Mutating a nanobody against a SnoaL-like domain

The site on this target, a SnoaL-like domain-containing protein from Actinomycetes, posed a mixed chemical problem. Its strands presented phenylalanines and valines, while the neighboring helices carried polar and charged side chains, so a binder had to cover greasy surface without burying polar groups unpartnered. All structures and binding outcomes here were computed by a model, and none was measured.

Target: MTSTTTVIDRLVEAINAHDLDAIETCFAPGYSVTTPAHPARSFTGRENVRRNWEGILAAHPTVYARAESRVHSGDEIWAEWEYTSDVGEHGQFWFRGVAITVISQGVIESARFYVEPVDTEGSPVRW

Starting nanobody: QVQLQESGGGLVQPGGSLRLSCAASGTTLSNNVVGWYRQAPGKERELVASIFIFGLTSYAESVEGRFTISRDNVKNTLYLQMNSLKPEDTAMYYCRDFNSKSWGQGTQVTVSS

Residues are numbered sequentially along each chain, not by an antibody scheme.

1. Following L56→P in CDR2, predicted binding was greatly reduced. The leucine had rested against target F95 and V115, and the variant could not be placed reliably. Proline probably removed that hydrophobic cover, and may also have strained the loop.

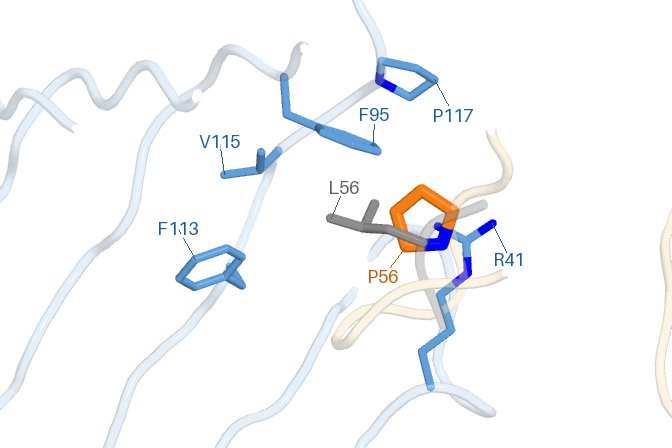
L56→P, with the old side chain gray, the new one orange, and target residues including F95 and V115 blue. Throughout, dashed lines are the polar contacts of just the one model drawn; the text goes by what most predictions agree on, which may be fewer bonds.

2. So here was the deal with V33→I in CDR1 plus S58→H in CDR2: modelled binding was far worse. Binder V33 had sat against target N52 and G55, while binder S58 hydrogen-bonded to the backbone of target Q92. No dependable binding mode emerged, and either larger side chain could have been responsible.

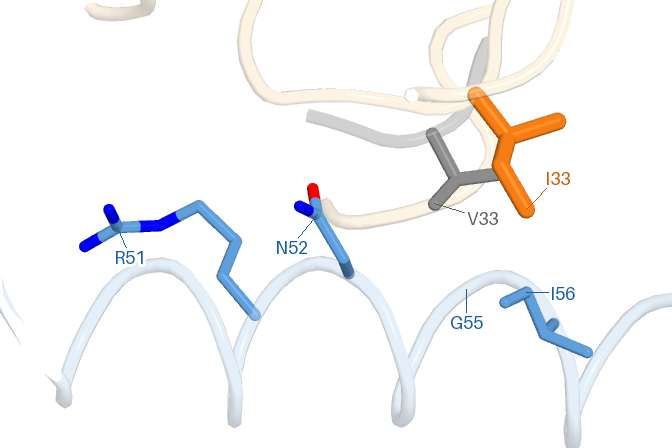
Binder V33→I beside target R51, N52, G55 and I56.

3. The N99→F variant was dropped, with far weaker predicted binding. This CDR3 asparagine had hydrogen-bonded to target E54 and the backbone of target R51. A phenyl ring can make neither bond, which may be why the model found no convincing complex.

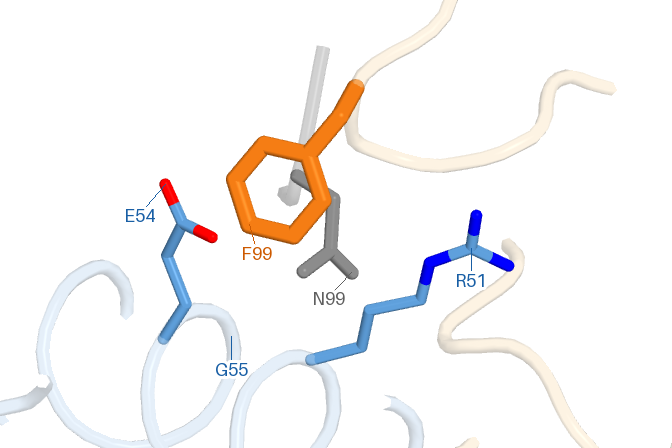
N99→F with target R51, E54 and G55.

4. The modelled interface after F54→L in CDR2 was plausibly more stable, and this became the working design. Leucine touched target V33, F43 and F113 just as phenylalanine had, so the contacts alone did not explain the gain. Perhaps a smaller, more flexible hydrophobe fitted more comfortably against the two target rings.

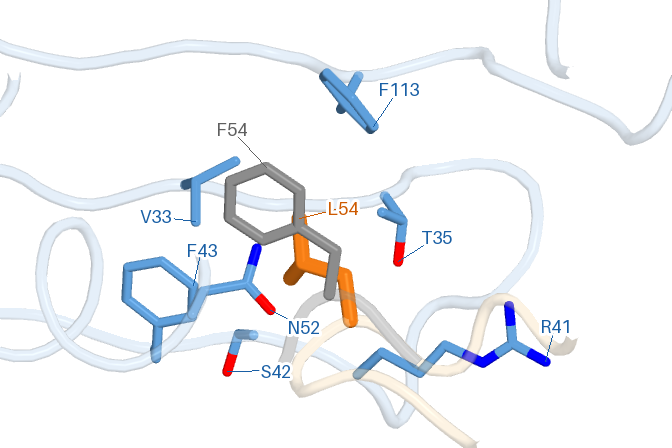
F54→L among target residues including V33, F43 and F113.

5. On the matter of binder V33→G, predicted binding suffered badly. Glycine kept none of valine's hold on target N52 and G55, and the nanobody shifted. Among other changes, binder F52 left target H60 and picked up target G55, while binder F98 lost target A58. The valine probably helped seat the binder against the helix.

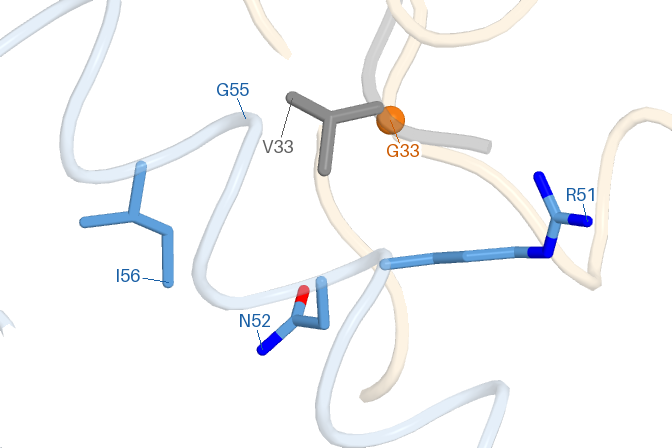
Binder V33→G facing target R51, N52, G55 and I56.

6. Following S58→N, computed binding fell sharply, although the hydrogen bond to the backbone of target Q92 survived. Elsewhere, binder I53 traded target R51 for N48, and binder E44 and E61 came near target E89 and E121, respectively. Repulsion between those acidic pairs may have contributed.

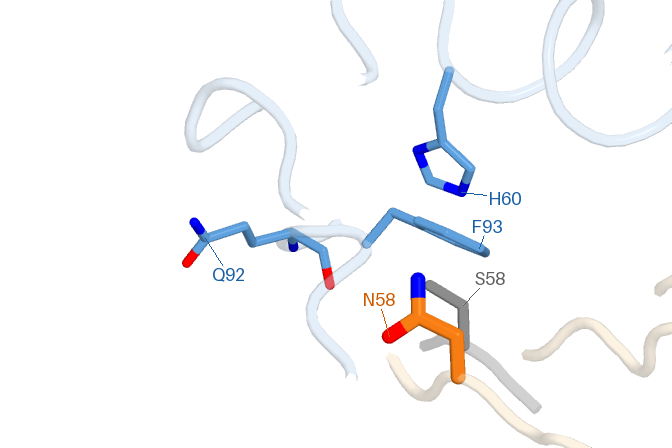
S58→N near target H60, Q92 and F93.

7. Here was the deal with I53→V in CDR2: predicted binding was about the same, and the working design kept isoleucine. Valine lost the contact with target R51 but retained packing against target F43 and N52 and the backbone hydrogen bond to N52. The extra carbon apparently added little.

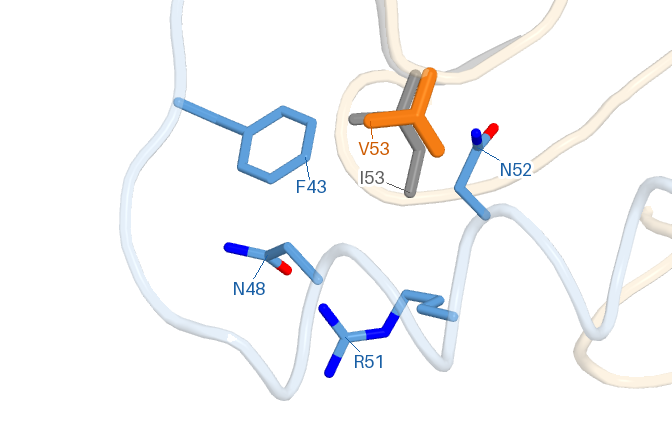
I53→V with target F43, N48, R51 and N52.

8. The N31→D plus N32→T variant in CDR1 was one to discard, expected to bind far worse. In the working design, N31 only grazed target N48 and R51, while binder N32 hydrogen-bonded to that arginine. An aspartate near an arginine might look attractive, but the variant had no reliable placement. Loss of the N32 bond was a possible cause, though the two mutations were not separated.

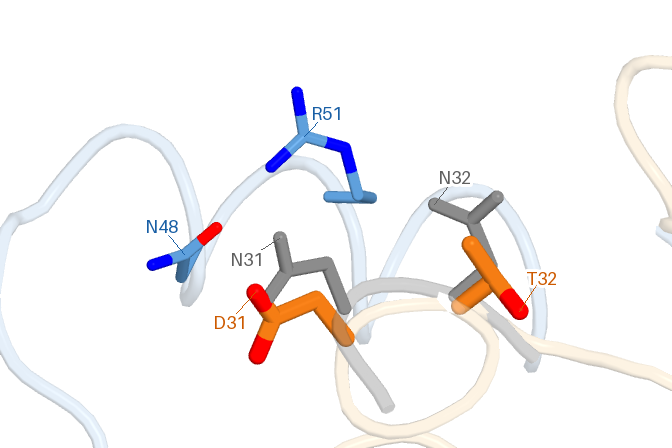
N31→D and N32→T, laid onto the earlier design's pose, beside target N48 and R51.

9. The interface after N32→Y was predicted to be far less stable, with no trustworthy arrangement of the two proteins. Tyrosine can hydrogen-bond, but its hydroxyl sits at the end of a bulky ring and probably could not reproduce the short amide's bond to target R51.

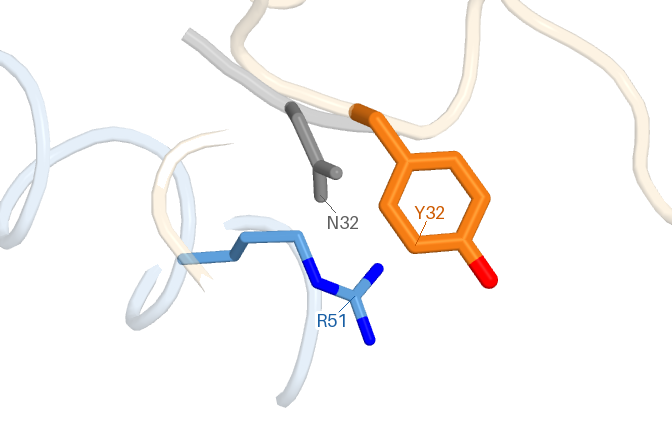
N32→Y next to target R51.

10. As for binder G55→E with S58→Y, both in CDR2, modelled binding suffered heavily. Where glycine had only brushed target R41, glutamate packed against it and made a backbone hydrogen bond. Tyrosine lay against target G91 but gave up serine's bond to target Q92. As with S58→N, binder I53 lost target R51 and binder E61 approached target E121. New contacts evidently did not guarantee a gain, and neither mutation could be blamed alone.

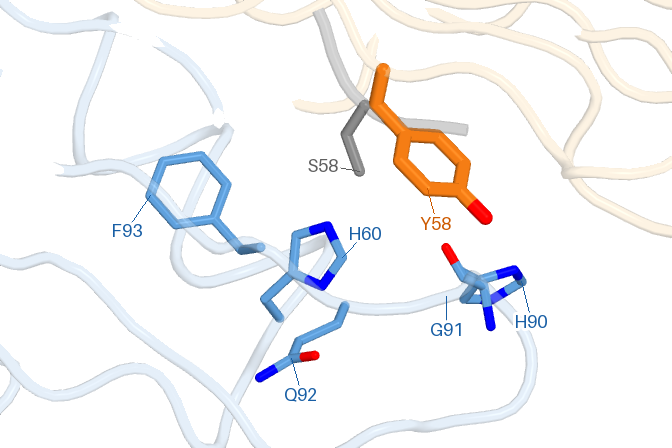
S58→Y with target H60, H90, G91, Q92 and F93.

11. Following T57→Y in CDR2, predicted binding was reduced. Threonine had made only glancing contact with target F95, and tyrosine added an equally faint touch on target P117. The ring seemed to bring bulk without useful packing.

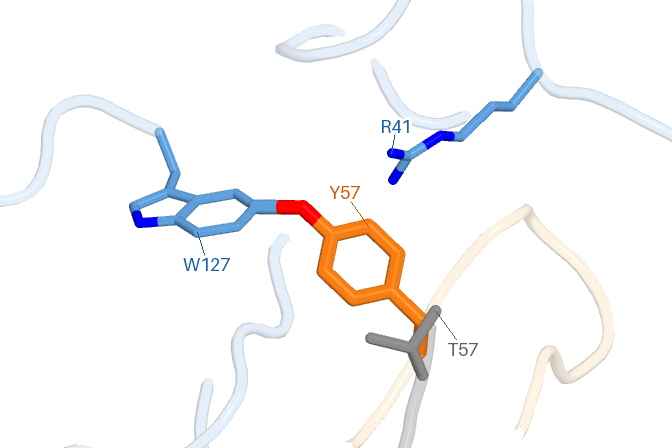
T57→Y with target R41 and W127.

12. The story with binder V33→H plus S50→M was much weaker computed binding, and no credible docked position. The valine had fitted against target N52 and G55, and S50 in CDR2 had skimmed target A59 and H60. Both replacements were larger, so either might have crowded this stretch of the target.

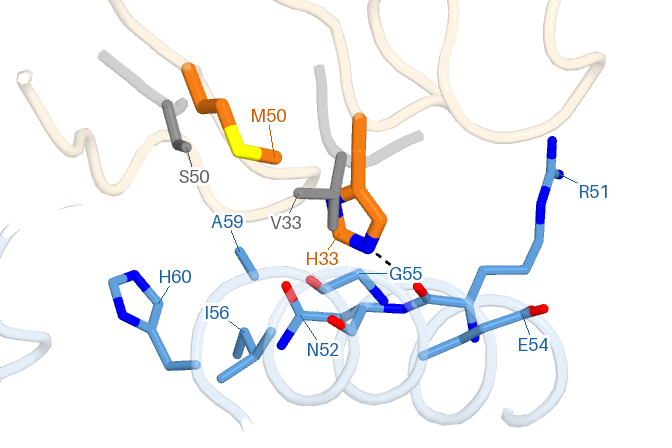
Binder V33→H and S50→M along target residues including N52, G55, A59 and H60.

13. The L54→M plus N99→L variant was dropped, predicted to bind far worse and with its position left uncertain. Binder L54 had covered target V33, F43 and F113, and binder N99 had bonded to target R51 and E54. A nonpolar residue at 99 was a reasonable suspect given N99→F, but methionine may have contributed.

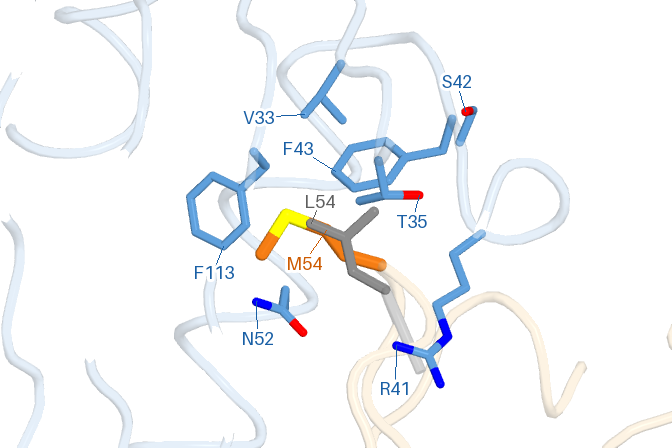
L54→M among target residues including V33, F43 and F113.

14. The modelled interface after L56→D was far less stable, and no well-defined complex formed in the prediction. Replacing leucine's contact with target F95 and V115 by a carboxylate would mean stripping water from a charge, probably with little in return.

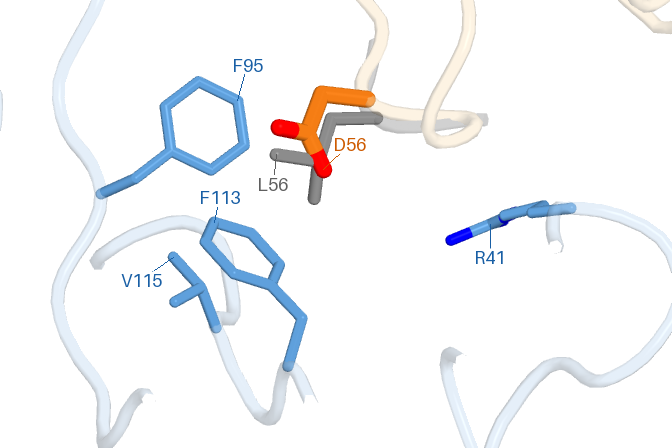
L56→D near target R41, F95, F113 and V115.

15. On the matter of T57→A, predicted binding improved, and the mutation joined F54→L in the working design. Alanine, like threonine, hardly reached target F95, but binder S50 gained a hydrogen bond to target H60. A smaller side chain may have let CDR2 settle better, which would also fit the loss with tyrosine here.

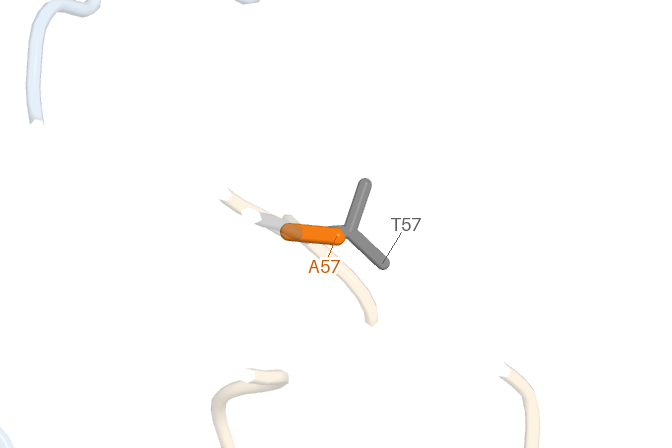
T57→A, with no target residue close enough to be drawn.

16. Following L56→G, expected binding dropped steeply, and the nanobody's placement became unreliable. Glycine left no side chain to cover target F95 and V115. With proline and aspartate faring similarly, the simplest inference was that leucine's hydrophobic bulk mattered.

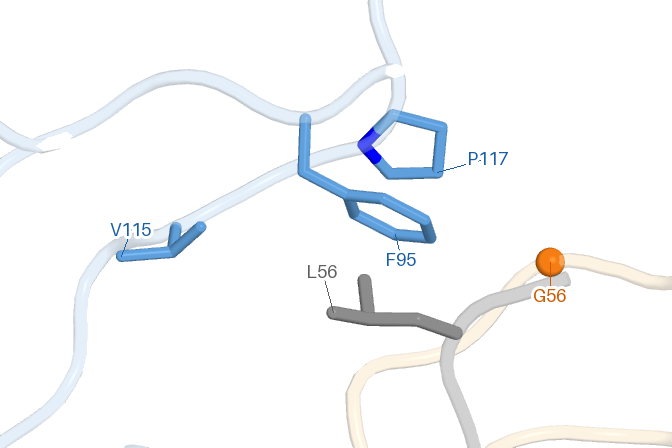
L56→G with target F95, V115 and P117.

17. So here was the deal with V34→L in CDR1 plus F52→T in CDR2: predicted binding was better, and both were carried forward. Neither residue at binder position 34 made lasting contact with the target. Threonine kept phenylalanine's contacts with target I56 and F93 but gave up target H60 and F95. Meanwhile, binder S58 gained packing against target F93, and binder L54 lost target T35. These contacts did not clearly explain the gain, and neither mutation was tested alone.

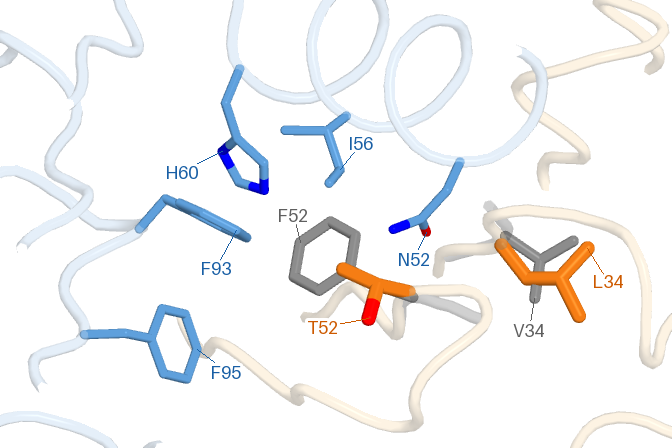
F52→T and V34→L, with target N52, I56, H60, F93 and F95.

The best design overall carried V34→L, F52→T, F54→L and T57→A. It had a confidently modelled interface and was predicted to bind far better than the starting nanobody.

Final nanobody: QVQLQESGGGLVQPGGSLRLSCAASGTTLSNNVLGWYRQAPGKERELVASITILGLASYAESVEGRFTISRDNVKNTLYLQMNSLKPEDTAMYYCRDFNSKSWGQGTQVTVSS

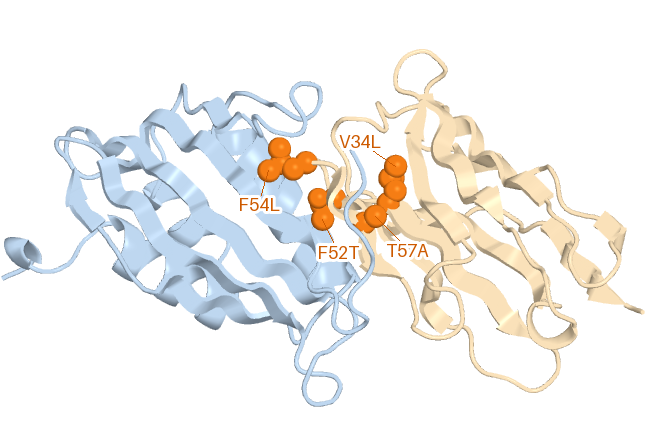
The whole final complex, with the target pale blue, the binder pale orange, and side chains that differ from the start as orange spheres.

For this target, the predictions favored aliphatic CDR2 side chains over the strands: binder L54 against target V33, F43 and F113, binder L56 against target F95 and V115, and isoleucine or valine at 53 against target F43 and N52. Along the helix, they favored keeping binder V33 against target N52 and G55, with asparagines at 32 and 99 bonding to target R51, and the latter also to target E54. Binder F98 covered target G55, A58 and A59 but was never varied.

Small residues suited the rest of CDR2 in the best model: S50 and S58 bonded to target H60, T52 (introduced together with L34) lay against target I56 and F93, and alanine was preferred at 57. The predictions argued against replacing binder L56 with proline, aspartate or glycine, stripping the side chain from 33, putting aromatic rings at 32, 57 or 99, and enlarging S58.